The target is the response regulatory domain of response regulator RR06 from Streptococcus pneumoniae serotype 2.

Target sequence: NILVADDEEMIREGIAAFLTEEGYHVIMAKDGQEVLEKFQDLPIHLMVLDLMMPRKSGFEVLKEINQKHDIPVIVLSALGDETTQSQVFDLYADDHVTKPFSLVLLVKRIKALI

Starting minibinder: PSEFADQLEEIIDLAKKRDRRVKIELRFAIKQMEAEAGDDDERLNELIREMANLIEKLASGDDEEIEEAIEKLEEAISQ

The two are predicted to dock like this:
Amino acid sequence: NILVADDEEMIREGIAAFLTEEGYHVIMAKDGQEVLEKFQDLPIHLMVLDLMMPRKSGFEVLKEINQKHDIPVIVLSALGDETTQSQVFDLYADDHVTKPFSLVLLVKRIKALI
Amino acid sequence: PSEFADQLEEIIDLAKKRDRRVKIELRFAIKQMEAEAGDDDERLNELIREMANLIEKLASGDDEEIEEAIEKLEEAISQ
Repeated sequence: NILVADDEEMIREGIAAFLTEEGYHVIMAKDGQEVLEKFQDLPIHLMVLDLMMPRKSGFEVLKEINQKHDIPVIVLSALGDETTQSQVFDLYADDHVTKPFSLVLLVKRIKALI
Repeated sequence: PSEFADQLEEIIDLAKKRDRRVKIELRFAIKQMEAEAGDDDERLNELIREMANLIEKLASGDDEEIEEAIEKLEEAISQ
């Protein structure tokens, strides 16, 4: 099970469609609260996480998940968010992908982590 | 190189293989480019047009039409 967490429908649905074609079972979340709910209900083996989600930021979600679970996390970020946030990404995330990105290359990164 | 260069390379490879995933990647690339393109970004808008044409030909065209659409996209990429 792969969890895709992004508040942008186009990103979330694009990733999910491509991962489904690759044979993965995809769970979607539109905000940080949904991420936490999905972790309570389902076994999650990898998370693709956008840091810029509303209500509960991806940083807060990433810290909480990291304390309770040992799963690979790929972080999505917008171009230009790189300075201090890059150091936090290195501490908590297993890989970092900048928007815009290739779905083919994202799948390759997922395969390398699981 | 454009921030889209890796994605465009993967698109060309998938299209030449007639990989069933190529339409998904094309639509995703179009949406990402539309989010970045202003009305006056002629290069991104040309790429968007050629990718939309390739989607159309993949859905309904024969091999020659698909190859022509791939070549037009390659030309737009190389500009």

All structures and binding effects described here are inferred by computation, not observed in experiments.

Round 1 applies F4->M and F28->I to the starting design, our initial template, and the variant scores far below it. In the template, F4 on helix 1 rests against target P100, while F28 on helix 2 sits among target M10, I11, G14, F101 and L103. The variant has no reliable placement. Isoleucine may underfill that hydrophobic pocket, but either lost ring could be responsible.

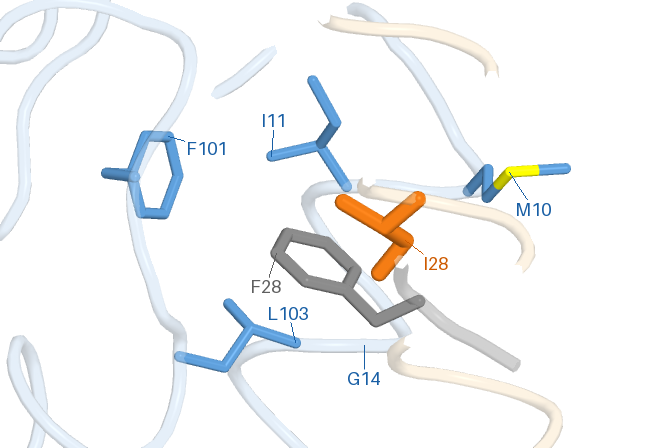
F28->I among target M10, I11, G14, F101 and L103, with the old side chain gray, the new one orange and target residues blue. Each close-up shows one of several predicted models, with close polar atoms joined by dashes; the discussion ignores those that don't recur across predictions.

Round 2 combines D6->E, L14->F and R20->Y, which are expected to reduce affinity greatly. On the template's helix 1, D6 grazes target L105 and L14 meets target V104; on helix 2, R20 forms a salt bridge with target E21. Tyrosine gives up that charge pairing and phenylalanine may crowd the valine, though the new pose is too uncertain to tell.

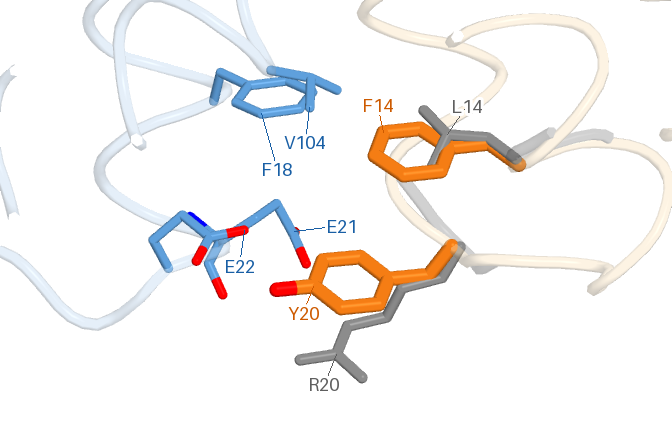
R20->Y and L14->F, overlaid on the template's pose, with target F18, E21, E22 and V104.

Round 3 tries E3->I and K72->R, and the prediction is essentially unchanged, so the template stays. Binder position 3 leans on target P100 as either glutamate or isoleucine, suggesting that its charge matters little. Position 72, on helix 4, makes no lasting contact in either form.

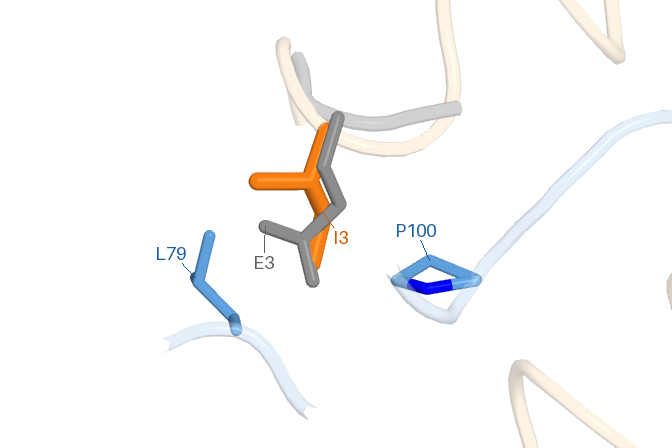
E3->I beside target L79 and P100.

In round 4, the predicted effect of L14->M, R21->N and F28->Y is strongly negative. The template's R21 lies against target F18 and pairs with target E22, a salt bridge that short, neutral asparagine cannot make. Tyrosine adds a hydroxyl to the ring in the hydrophobic pocket, and methionine replaces the leucine at target V104. With no dependable model of the complex, all are possible causes.

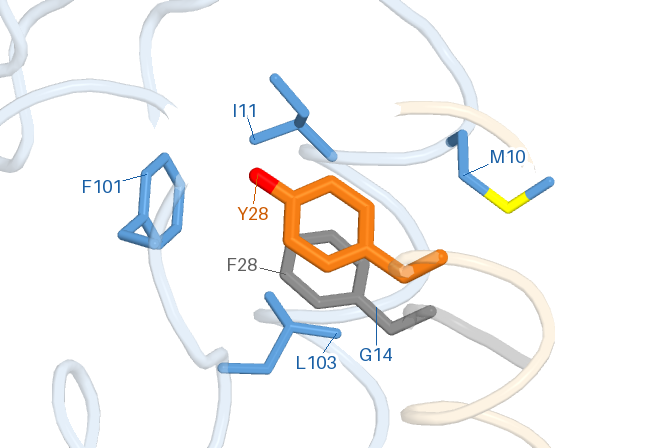
F28->Y surrounded by target M10, I11, G14, F101 and L103.

Round 5, with I24->F and E36->A, scores level with the template and is not kept. Phenylalanine at binder position 24 covers the same target residues as isoleucine: A17, F18 and E21. Alanine at 36 gives up only a glancing contact with target P100. Position 24 appears to have room for a larger hydrophobic group, without an evident reward.

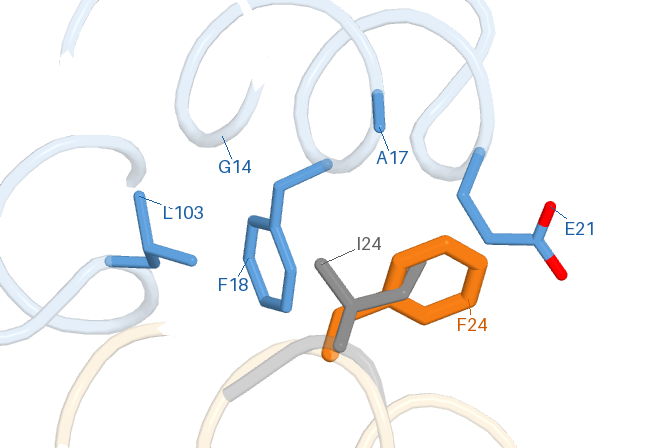
I24->F facing target G14, A17, F18, E21 and L103.

Round 6 introduces Q7->N and I24->E and comes out behind in the prediction. The template's Q7 hydrogen-bonds to the backbone of target F101. The shorter asparagine bonds to the backbone of target T98 and P100 instead, and other helix 1 contacts shift. Meanwhile, binder E24 trades hydrophobic packing for a negative charge near target E21. Both the shift and the repulsion plausibly contribute.

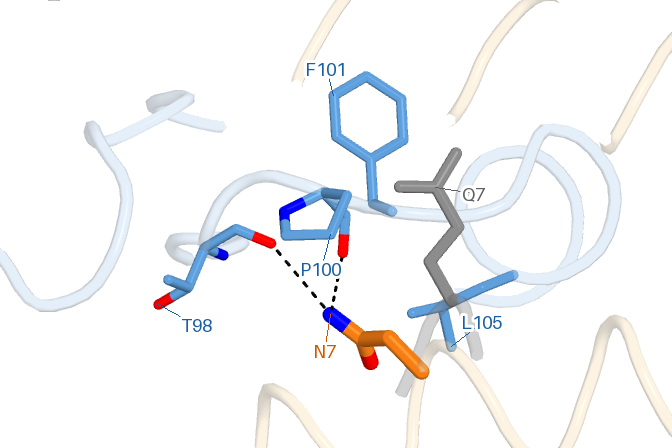
Q7->N with target T98, P100, F101 and L105, the old binder overlaid on the new pose.

Round 7 makes R21->Y, I24->L and E25->K, a set expected to hurt badly. In the template, E25 on helix 2 hydrogen-bonds to the backbone of target L103 and V104. A carboxylate suits the exposed NH groups at the start of a helix, whereas lysine cannot accept their bonds. Tyrosine also forfeits the salt bridge to target E22. The variant cannot be placed with confidence, so these explanations remain inferences.

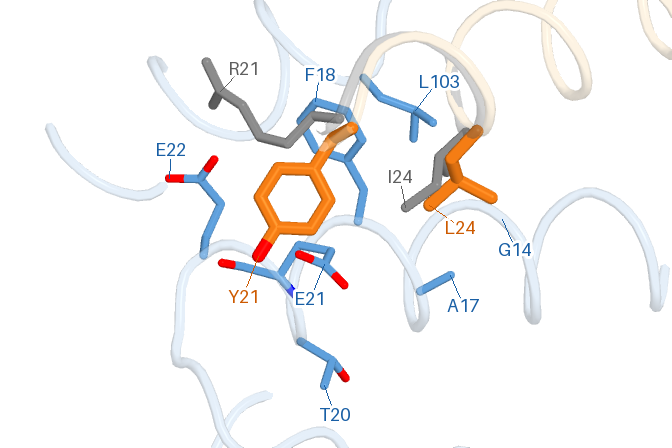
I24->L and R21->Y, overlaid on the template's pose, near target A17, F18, E21 and E22.

Round 8 edits helix 1 with D6->E, Q7->H and E10->S, and scores far below the template. Binder E10 normally lies across target V104 and L105, which serine is probably too short to cover. Histidine may also miss the bond that Q7 makes to the backbone of target F101. No trustworthy pose emerges to distinguish these possibilities.

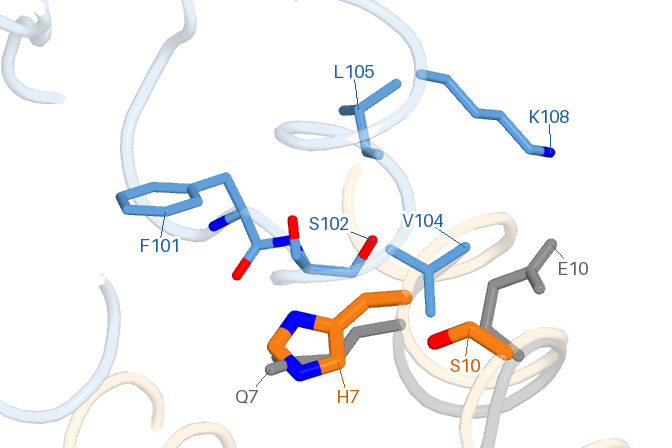
Q7->H and E10->S alongside target F101, S102, V104, L105 and K108.

Round 9 brings K17->R and A35->R, which are expected to enhance affinity. Alanine at binder position 35, on helix 2, has no stable contact, but arginine reaches target E8 for a salt bridge and lies against target M10. Its charged tip and long aliphatic stem suit that pair. Binder position 17 stays out of the interface, so R35 is the likelier contributor, although it is not tested alone. Both edits enter the template.

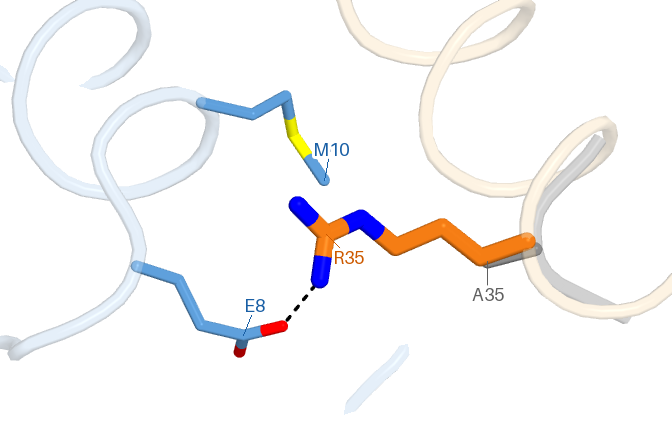
A35->R near target E8 and M10.

For round 10, the edits are E3->R, I24->M and E25->Q, and the predicted effect is negative. Binder R3 still meets target P100, and M24 still covers target A17 and F18, though not E21. Binder Q25 keeps the backbone bonds but loses the hydrogen bond to target S102 and the packing on S102 and L103. Even this close relative seems an incomplete substitute for glutamate.

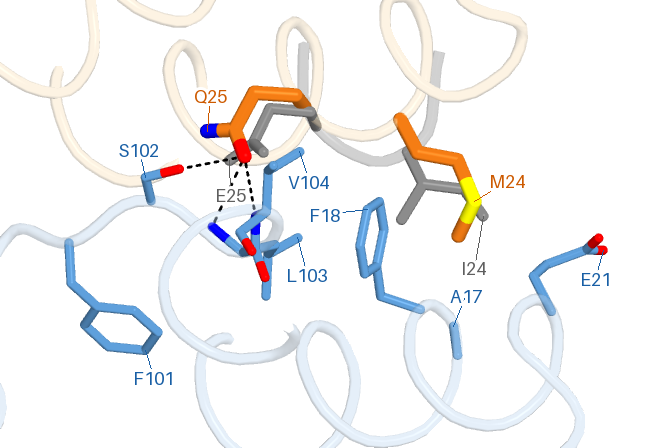
E25->Q and I24->M with target A17, F18, E21, S102, L103 and V104.

Round 11 combines R21->K, K31->M and E36->I, and comes out ahead in the prediction. Binder K21 retains the contact with target F18 and the salt bridge to E22, and now also packs against target E21 and E22. Binder M31 touches target I11 as well as M10, plausibly suiting this nonpolar patch better than lysine, while I36 has no lasting contact. Elsewhere, binder E10 gains a salt bridge to target K108, and F28 loses touch with target M10. The credit cannot be divided, and all three edits carry forward.

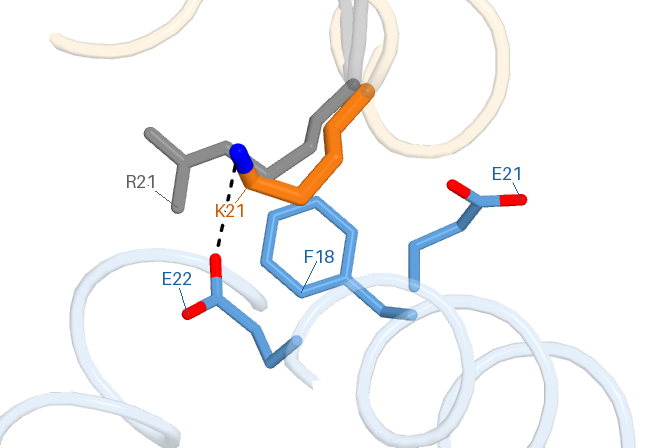
R21->K beside target F18, E21 and E22.

Round 12, with P1->S and K23->I, scores above the template and replaces it. Neither position 1, at the binder's N-terminus, nor position 23, on helix 2, steadily contacts the target before or after. The contacts do not explain this gain.

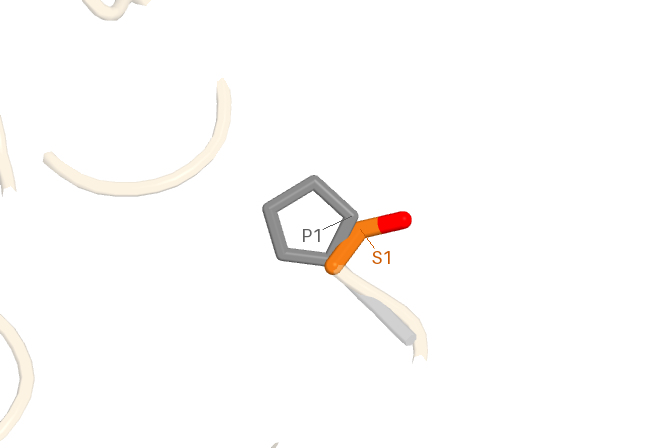
P1->S, with no target residue close enough to draw.

Round 13 pairs I24->T with E25->L and is expected to reduce affinity sharply. Binder T24 gains a hydrogen bond to target E21 but leaves target A17. Binder L25 nestles against target F18, L103 and V104, yet cannot hydrogen-bond to the backbone or to S102. Helix 1 also loses its contacts with target L105 and K108. Hydrophobic packing seems a poor exchange where polar groups need partners.

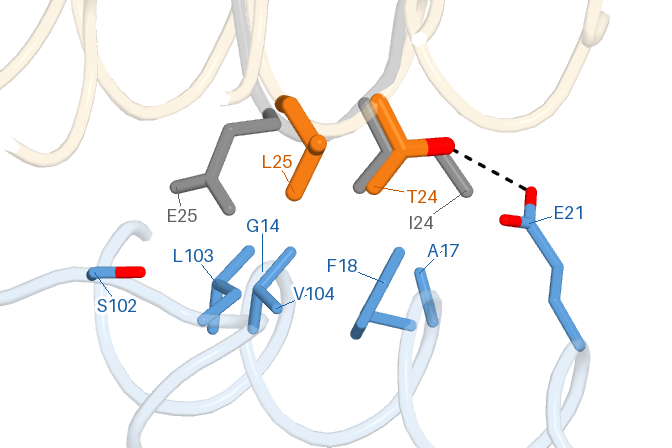
E25->L and I24->T facing target A17, F18, E21, S102, L103 and V104.

In round 14, Q7->Y and E10->I leave the variant far behind in the prediction. Binder Y7 keeps a bond to the backbone of target F101 and adds packing on P100 and F101. Binder I10 still covers target V104 and L105 but cannot pair with K108. Binder E3, D6 and L14 all lose their contacts, so the bulky ring may displace helix 1. Added contact at one residue can come with losses along its helix.

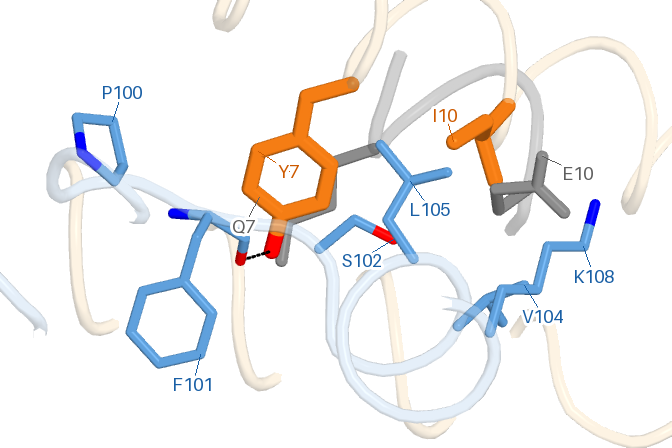
E10->I and Q7->Y with target P100, F101, S102, V104, L105 and K108.

Round 15 tests I24->V and F28->W, and the predicted effect is large and negative. Tryptophan keeps the pocket contacts, reaches target I15 and bonds to the backbone of target F101. However, the smaller valine loses target A17, and helix 1 lets go of target L105 and K108. The larger ring may fit only by shifting the binder, though the valine could share the blame.

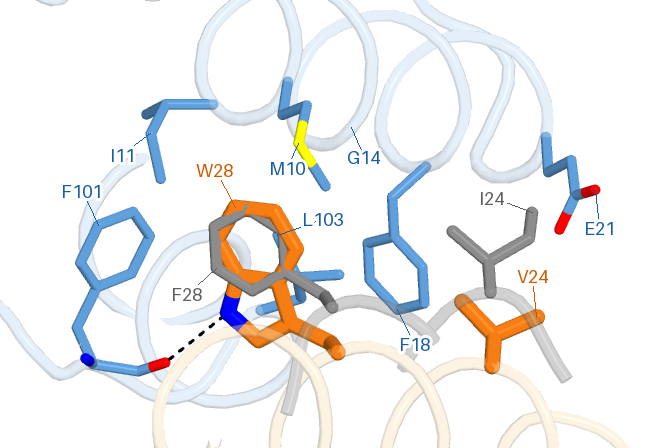
F28->W and I24->V among target M10, I11, G14, F18, F101 and L103.

Round 16 applies F4->A, E25->L and F28->I, which together are expected to hurt severely. They remove the ring at target P100, the hydrogen bonds around target S102 to V104, and the ring in the pocket. No credible pose is found, perhaps because several anchors disappear at once.

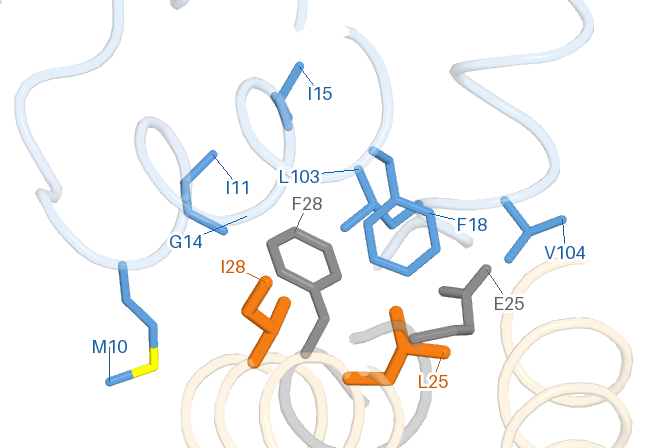
F28->I and E25->L near target M10, I11, G14, I15, F18, L103 and V104.

Round 17, with F4->G, I24->A and E25->P, scores far below the template. Binder G4 loses target P100, and A24 only brushes target F18 and L103. Binder P25 touches target F18, L103 and V104 without glutamate's hydrogen bonds, while Q7 moves its backbone bond from target F101 to S102. Glycine and proline also tend to destabilize helices, which may add to the cost.

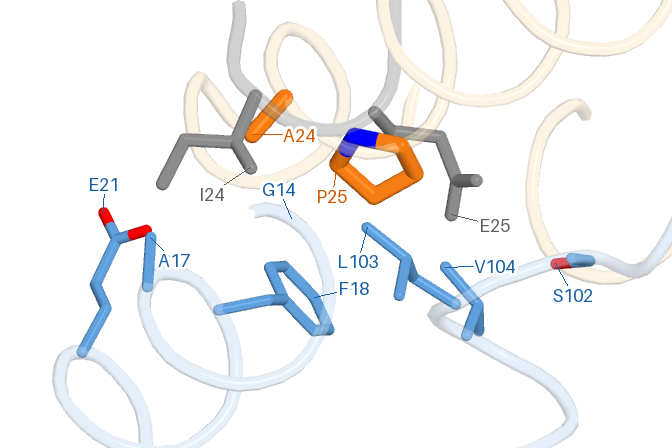
E25->P and I24->A opposite target A17, F18, S102, L103 and V104.

Round 18 makes R20->M, K21->R and E25->D, and a large reduction in affinity is expected. Methionine cannot form the salt bridge to target E21, and aspartate may be too short to reach the backbone of target L103 and V104. Arginine at binder position 21 is compatible with earlier templates, making it a weaker suspect. The pose is too uncertain to confirm any of this.

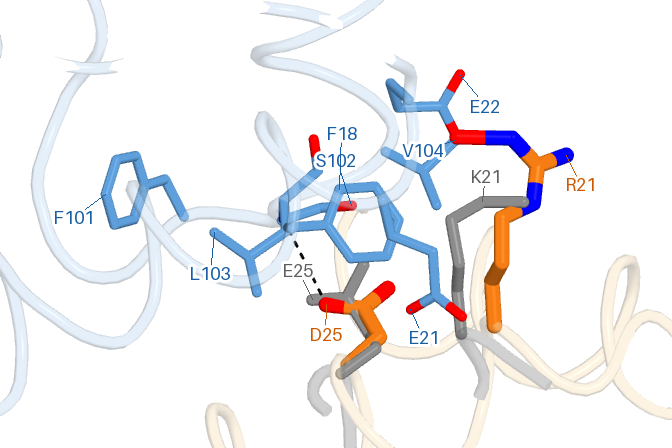
E25->D and K21->R with target F18, E21, E22, S102, L103 and V104.

The best design is the template from round 12, which scores far above the start. It carries P1->S, K17->R, R21->K, K23->I, K31->M, A35->R and E36->I, and its interface is modelled with confidence.

Final sequence: SSEFADQLEEIIDLAKRRDRKVIIELRFAIMQMERIAGDDDERLNELIREMANLIEKLASGDDEEIEEAIEKLEEAISQ

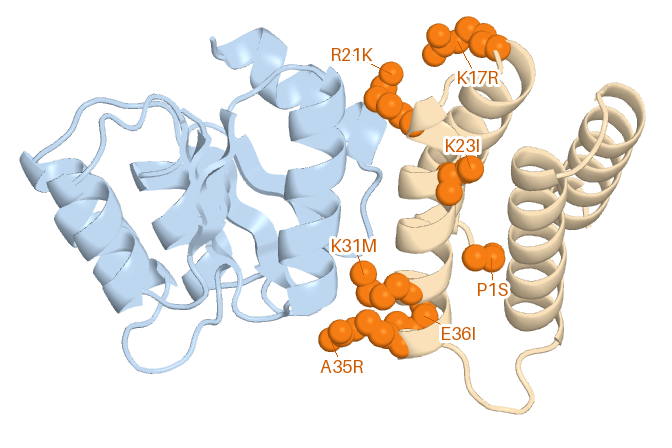
The final complex, with the target pale blue, the binder pale orange and side chains that differ from the start as orange spheres.

The predictions favor a binder that combines hydrophobic packing with well-placed hydrogen bonds to the target's backbone. On helix 2, this means phenylalanine at 28 for the pocket of target I11, G14, F101 and L103, and glutamate at 25 for target S102 and the backbone of L103 and V104. Every variant that changes either falls behind, though always alongside other edits. Position 24 suits a sizeable hydrophobic residue, isoleucine or phenylalanine, over target A17 and F18. Glutamines at binder positions 7 and 32 bond to the backbone of target F101, although 32 is never varied. On helix 1, F4 and L14 cover target P100 and V104.

Around this center, the favored design matches charges: binder E10 to target K108, R20 to target E21, K21 to target E22 and R35 to target E8. Binder M31 extends the nonpolar contact over target M10 and I11. The predictions argue against an acid near target E21, against resizing the side chains at binder positions 7 and 28, and against trading the hydrogen bonds at 25 for hydrophobic bulk.